User: The target is a VWFA domain-containing protein from Gammaproteobacteria.

Target sequence: MSIDLRKHIVDLSKKAAFAANKHSIEGQRAQVVLVLDISASMNALYKTGVVQRVIERVLGLAMNFDDDGRIDLLLFGTNAYPLPPVTLDEIEGYVERVILSQYKIREATNYAPPLRLIRDQYRSPQPAPVFVIFLTDGGNADKPASAEAIRELSKQPVFVQFVGIGKEDFPFLRKLDELPGRLIDNAGFMHVNDLDAIKDLELYDRLLNEFPQWLETARMKGIL

Starting nanobody, numbered sequentially along the chain: EVQLVESGGGLVQAGGSLRLSCAASGFDFSIYLMGWYRQAPGKQRVVVASIYGNGYAKYPDSVKGRFTISRDNAKNTVYLQMNSLKPEDTAVYYCAKWPIFSYREPDHWGQGTQVTVSS

The predicted pose of the binder on its target:
Amino acid sequence: MSIDLRKHIVDLSKKAAFAANKHSIEGQRAQVVLVLDISASMNALYKTGVVQRVIERVLGLAMNFDDDGRIDLLLFGTNAYPLPPVTLDEIEGYVERVILSQYKIREATNYAPPLRLIRDQYRSPQPAPVFVIFLTDGGNADKPASAEAIRELSKQPVFVQFVGIGKEDFPFLRKLDELPGRLIDNAGFMHVNDLDAIKDLELYDRLLNEFPQWLETARMKGIL
Amino acid sequence: EVQLVESGGGLVQAGGSLRLSCAASGFDFSIYLMGWYRQAPGKQRVVVASIYGNGYAKYPDSVKGRFTISRDNAKNTVYLQMNSLKPEDTAVYYCAKWPIFSYREPDHWGQGTQVTVSS
């Protein structure tokens, strides 16, 4: 890893720490999972380096939650596709080396497969809460299955922050606060037109907006 | 039930090649990290290759450039092509499967296949 990239990631981790302190969760540990859309509409974001930069920014957040910093990473389309975890040792050129070398064809957009795989892998008890960042640029084809997966996850130490990218309105994701049948409100939504335009501190502030309230509620309900 | 069955081991002279195969069943093969470990006499079992469902592979420096792991998801099979073999490569070779996300240690193993490299 180049010296410049390491310094950049360390700087990102300091910005993530500042945002965590602002949200009164300094010292909070968490397991970070990143779920990435691989539909054809995402191609430009992968090829122009936007996704690589987002992974770097998420690694900065993961280093705030754990000294060694680690992202468990999933791609999704028709199914879910687990990939190598992202650490400082793996981050350099990750998208080109690990994803674009193997990325093939446009797929359907199903949210349930990655959510179900997370459900299966992060059952209670967990050593720390699981913070899922779920990036997508479009709506899903599997709304009832996705809603049911989110309901099932509400009983586990898992919080899902959805990030809708681009010009879509995301009506399904915007209505998740109203989703009935959950033990707690375990999902958030934020909309970003352009990931490169949002500043690092603002990104971290918005990613962490709902997580502290979920942590309190999850502890009170015995999930944590 | 998860089953991993290795084949292709044997005796080979230094500088030679062998190809190991591992037939897998009882799980959704295509999404799991698969790999090969080896255990030399009196030594701990160590990883020599791993390969993700998408084909991305990793190797320790000791075998990099000599060993190639591959998989055929349609046949539920993982392979290890071993070239330029050295006496130090003599070991029992085990096929391994990791659980999703918990990539520290495999959760299932084959019975192993002996590889012996004579000088």

Reply: All structures and binding outcomes here are computational estimates, and none has been measured.

User: The first trial makes the binder changes I100->F and F101->I. What happens?

Reply: The swap is predicted to be severely damaging. In the parent's CDR3, I100 lies against target P82, L117 and Q121. Binder F101 contacts target D72, L74, Q121 and Y122, and its backbone hydrogen-bonds to R70. The variant has no reliable placement despite identical composition, which suggests that shape matters as well as hydrophobicity. The starting design remains the parent.

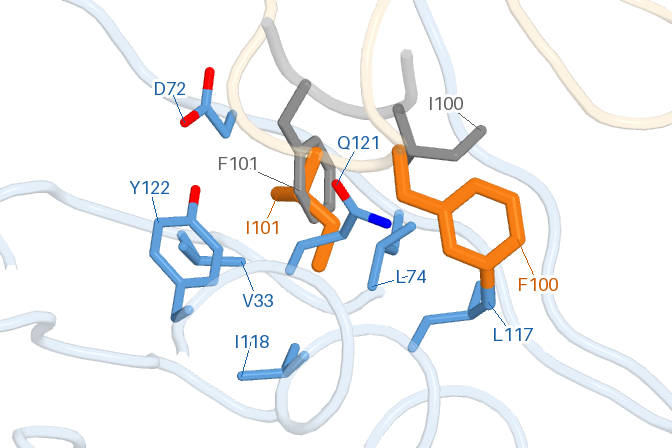
I100->F and F101->I near target L74, L117, Q121 and Y122, with old side chains gray, new ones orange and target residues blue. In every panel, a dashed line is a polar contact in that particular model; the text goes by what most predictions agree on, which may be fewer bonds.

User: What about Y52->I with I100->V?

Reply: This pair greatly underperforms in silico and is dropped. Binder Y52, in CDR2, rests on target loop residues L83 and P84. Both changes shrink a contacting side chain and may loosen the fit, but the modelled complex is too uncertain to show new contacts.

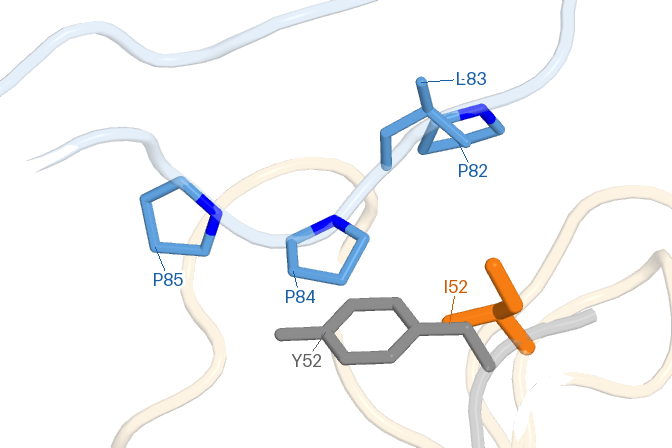
Y52->I beside target P82, L83, P84 and P85.

User: How do I31->W and F101->Y fare?

Reply: They are predicted to be highly damaging, so the parent stays. Binder I31, in CDR1, originally touches target helix residue L117, while the variant has no dependable pose. Tryptophan may be too bulky, or tyrosine's hydroxyl may be hard to accommodate near target L74 and Y122.

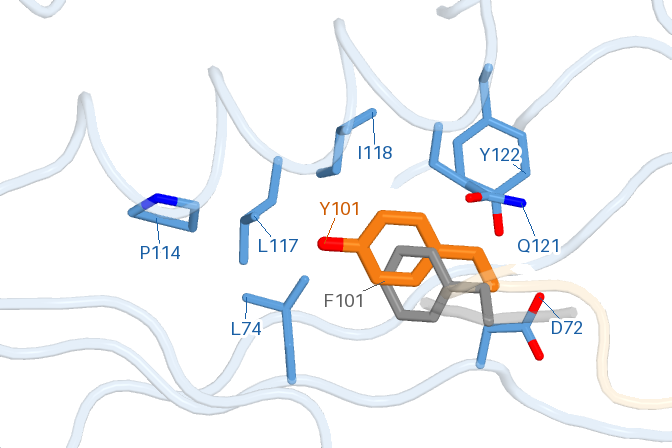
F101->Y among target D72, L74, Q121 and Y122.

User: And I31->F with Y56->F?

Reply: The variant underperforms by a wide margin in silico and is set aside. Binder Y56, in CDR2, meets target P84 and helix residues R97 and V98. Losing its hydroxyl or adding a ring at binder position 31 could be responsible, but no trustworthy structure emerges to distinguish them.

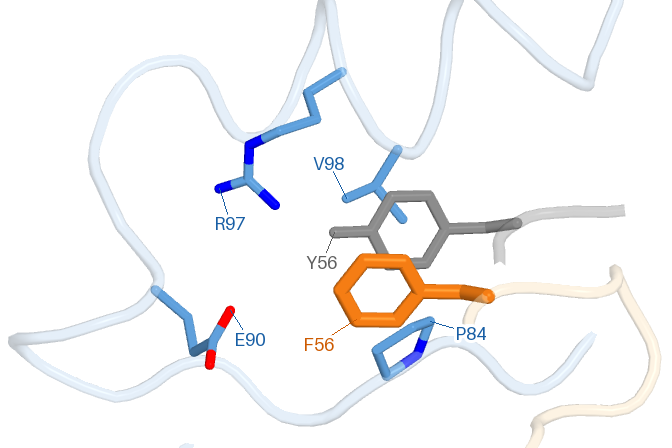
Y56->F with target P84, E90, R97 and V98.

User: What does Y52->D with Y56->L do?

Reply: Heavy damage is predicted, and the parent is kept. The two binder tyrosines share target P84 and between them cover L83, R97 and V98. The variant cannot be placed reliably, plausibly because both rings are gone and a charge now faces a nonpolar loop.

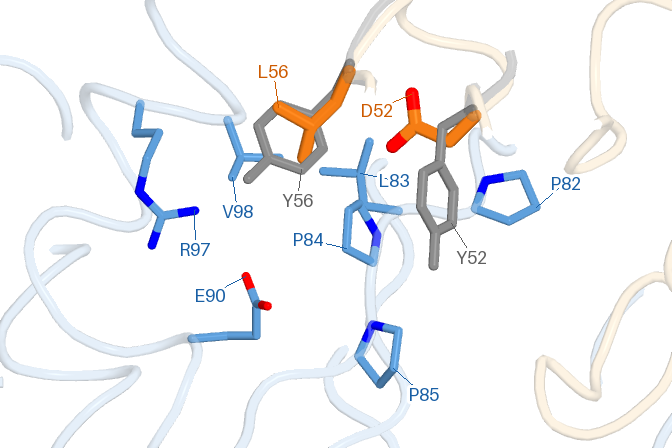
Y52->D and Y56->L laid onto the parent's pose, near target L83, P84, R97 and V98.

User: How about I100->P and S102->N?

Reply: These underperform the parent in silico and are not kept. Binder P100 retains target L117 but loses P82 and Q121, and binder F101 loses its backbone hydrogen bond to target R70. Binder N102 reaches target Q121, where serine had no lasting contact, and binder N54 gains target Y103. Proline's constrained backbone may cost more than these additions repay.

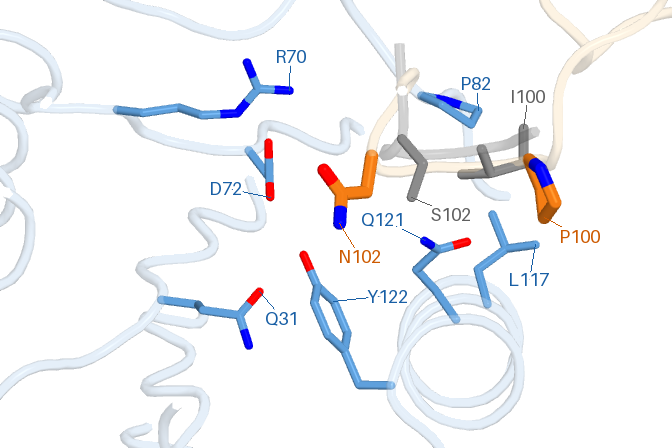
I100->P and S102->N with target R70, P82, L117 and Q121.

User: What follows from G55->K and Y56->V?

Reply: The combination is predicted to be very damaging and is discarded. Binder G55 only grazes target Q102 in the parent, and the variant's contacts are unresolved. Lysine may strain a turn suited to glycine, while valine probably cannot span target P84, R97 and V98 as tyrosine does.

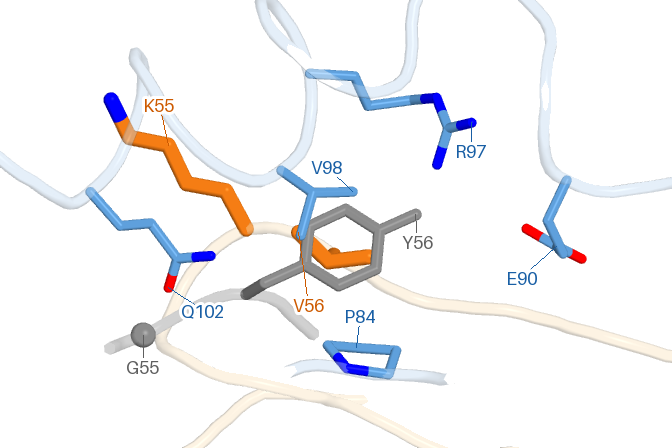
G55->K and Y56->V near target P84, R97, V98 and Q102.

User: What about I31->L with Y52->F?

Reply: This pair is predicted to be advantageous and becomes the parent. Binder F52 keeps tyrosine's contacts with target L83 and P84, while L31 trades isoleucine's firmer contact with target L117 for light touches on A80, P82 and L117. A ring without a hydroxyl may suit the nonpolar loop better, though either change could supply the gain.

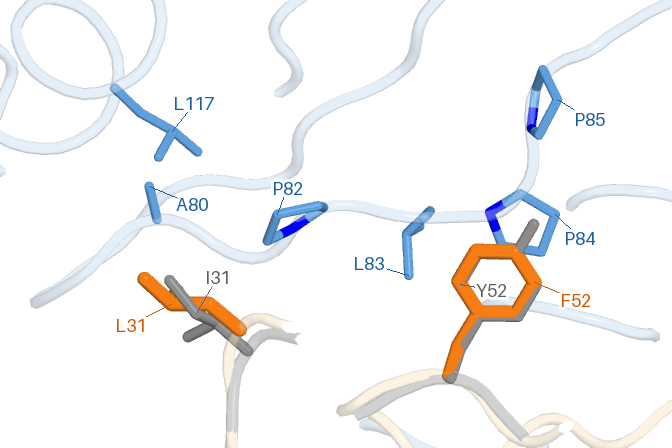
I31->L and Y52->F with target A80, P82, L83, P84 and L117.

User: How do F52->L and N54->D compare with that parent?

Reply: They underperform it drastically in silico and are dropped. In the parent, binder F52 covers target L83 and P84, and binder N54 contacts target L83, Q102 and Y103 while hydrogen-bonding to the V98 backbone. No credible pose remains. Possible causes are the missing ring and aspartate's charged side chain, which cannot donate a hydrogen bond.

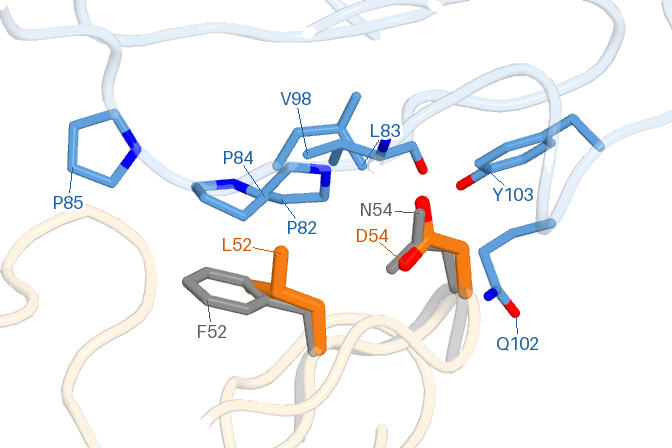
F52->L and N54->D superimposed on the parent's pose, beside target L83, P84, V98 and Q102.

User: And F52->W with P99->E?

Reply: The variant outperforms the parent in silico, and both changes carry forward. Binder W52 extends the contact from target L83 and P84 to P82 and P85. In CDR3, E99 hydrogen-bonds to target Q121, where proline had no stable contact. Aromatic faces pair well with prolines, so the broader ring plausibly helps, but its share is not isolated.

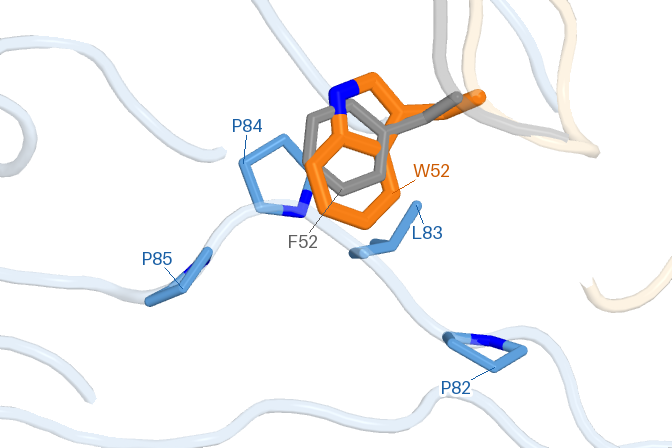
F52->W alongside target P82, L83, P84 and P85.

User: What happens with W52->Y and K58->R?

Reply: The predicted effect is damaging, so W52 and K58 stay. Binder Y52 reaches only target L83 and P84, giving up P82 and P85. Arginine preserves lysine's salt bridge from CDR2 to target helix residue E90, and binder F101 gains target L117. Reduced loop coverage seems the likelier cause, although arginine may contribute.

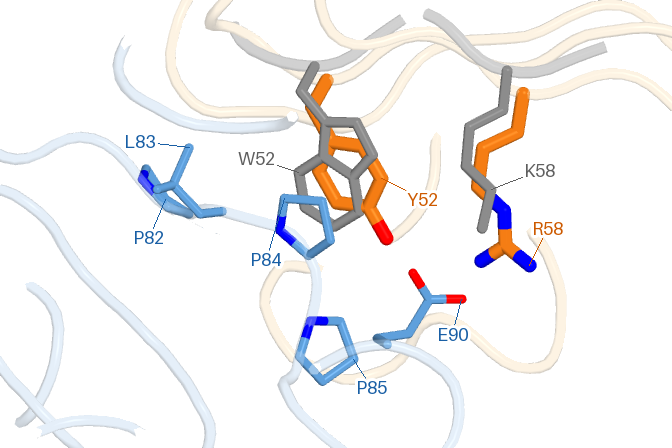
W52->Y and K58->R with target P82 through P85 and E90.

User: What about L31->W with E99->N?

Reply: This trial underperforms badly in silico, leaving the parent unchanged. Binder L31 brushes target A80, P82 and L117, and E99 bonds to target Q121. The variant's position is uncertain. Tryptophan might crowd its site, or the shorter, neutral asparagine might suit CDR3 poorly.

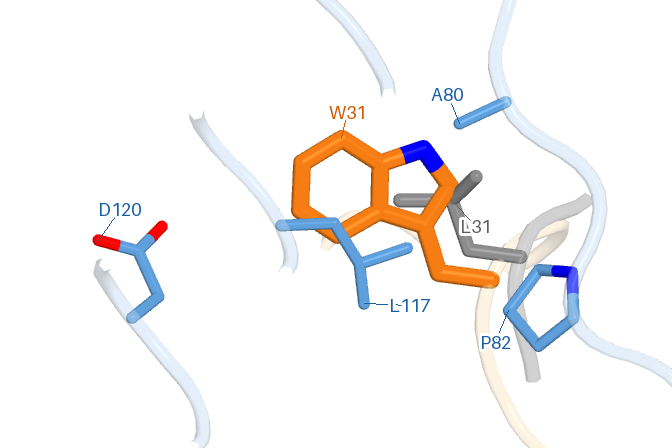
L31->W near target A80, P82, L117 and D120.

User: And if E99->N comes with G55->Q?

Reply: That is also predicted to be severely damaging and is not retained. The parent's light contact from binder G55 to target Q102 and bond from binder E99 to target Q121 give way to an unresolved interface. Two poor results cast suspicion on asparagine, yet each partner change could be harmful alone.

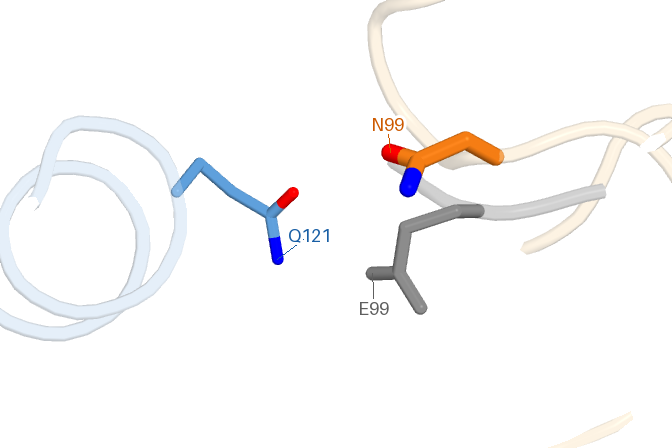
E99->N beside target Q121.

User: How do G55->T and F101->H fare?

Reply: In silico they underperform greatly, and the parent stands. With no convincing pose, the reasons are inferred. Histidine is smaller and more polar than the phenylalanine nestled against target L74 and Y122, and branched threonine may distort the binder's turn near target Q102.

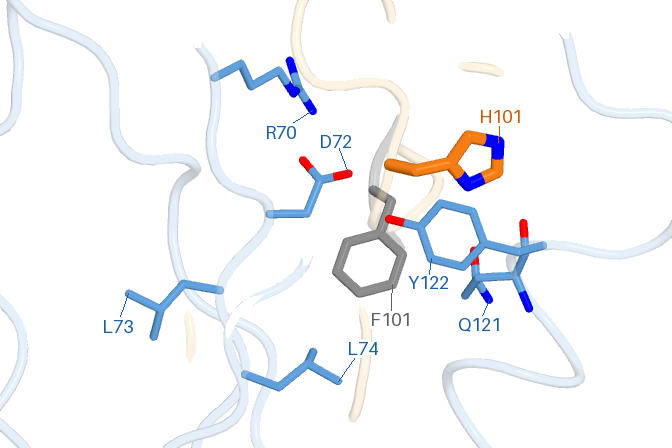
F101->H among target R70, D72, L74, Q121 and Y122.

User: What about Y56->W with binder Y103->D?

Reply: The predictions mark this pair as highly damaging, so neither is kept. Binder Y56 fits against target P84, R97 and V98, and binder Y103, in CDR3, leans on target P85. The new contacts cannot be assigned. Tryptophan may overfill the first site, while aspartate replaces a ring-to-proline contact with a charge.

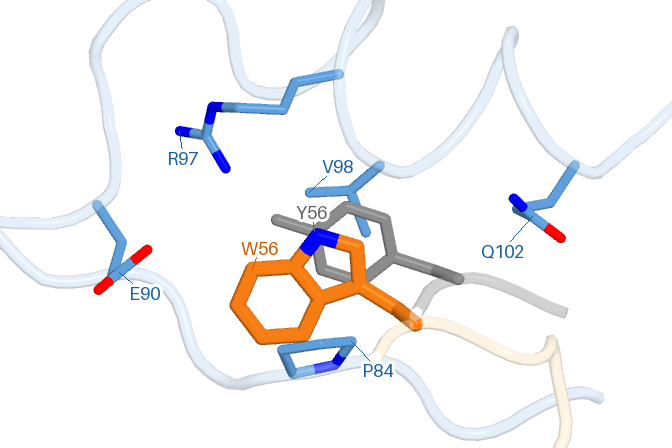
Y56->W with target P84, R97, V98 and Q102.

User: What do N54->G and D107->S do?

Reply: Together they are predicted to be advantageous, and both are kept. Binder G54 only skims target Q102 and Y103, losing asparagine's contact with L83 and hydrogen bond to V98. Binder position 107, in CDR3, has no persistent target contact before or after, and binder E99 loses its bond to target Q121. The contacts do not explain this gain.

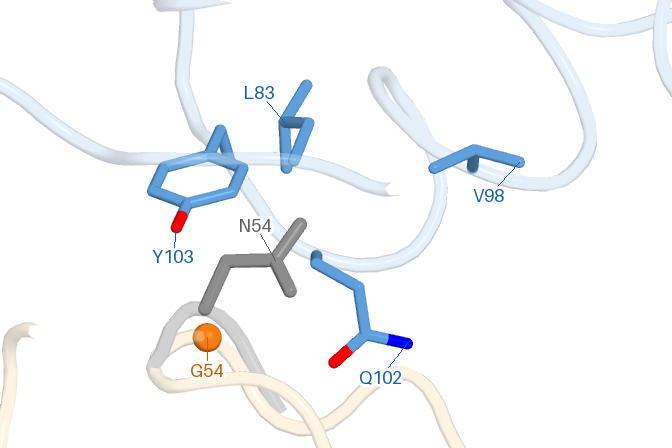
N54->G near target L83, V98, Q102 and Y103.

User: Which design is best overall, and what does this target want from a binder?

Reply: The best carries I31->L, Y52->W, N54->G, P99->E and D107->S. It far outperforms the start in silico and has a confidently modelled interface.

Final sequence: EVQLVESGGGLVQAGGSLRLSCAASGFDFSLYLMGWYRQAPGKQRVVVASIWGGGYAKYPDSVKGRFTISRDNAKNTVYLQMNSLKPEDTAVYYCAKWEIFSYREPSHWGQGTQVTVSS

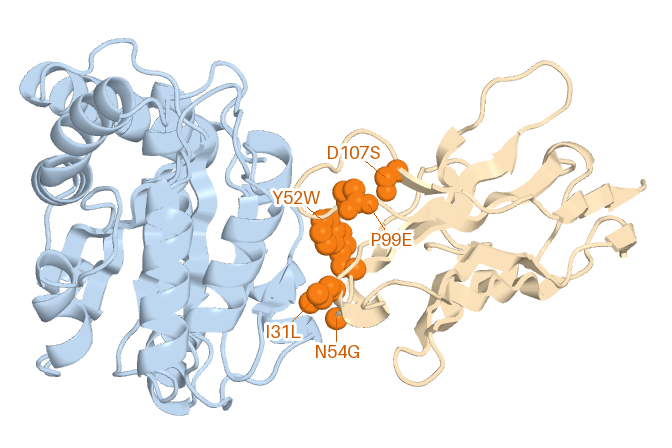
The whole final complex, with the target pale blue, the binder pale orange and side chains that differ from the start as orange spheres.

The predictions favor aromatic rings around the target's proline-rich loop, with binder W52 across P82 to P85 and binder Y103 on P85. Binder Y56 links target P84 to R97, V98 and Q102, and hydrogen-bonds to R97. Positively charged binder K58 pairs with target E90. In CDR3, they favor branched, hydrophobic I100 against target P82, L117 and Q121, followed by the nonpolar ring of F101 against target D72, L74, Q121 and Y122.

On the binder, they disfavor nonaromatic residues at 52, aromatics at 31, aspartate at 54 or 103, asparagine at 99, and the replacements tried for G55, Y56, I100 and F101. Every trial combines two changes, so these single-position preferences remain inferences.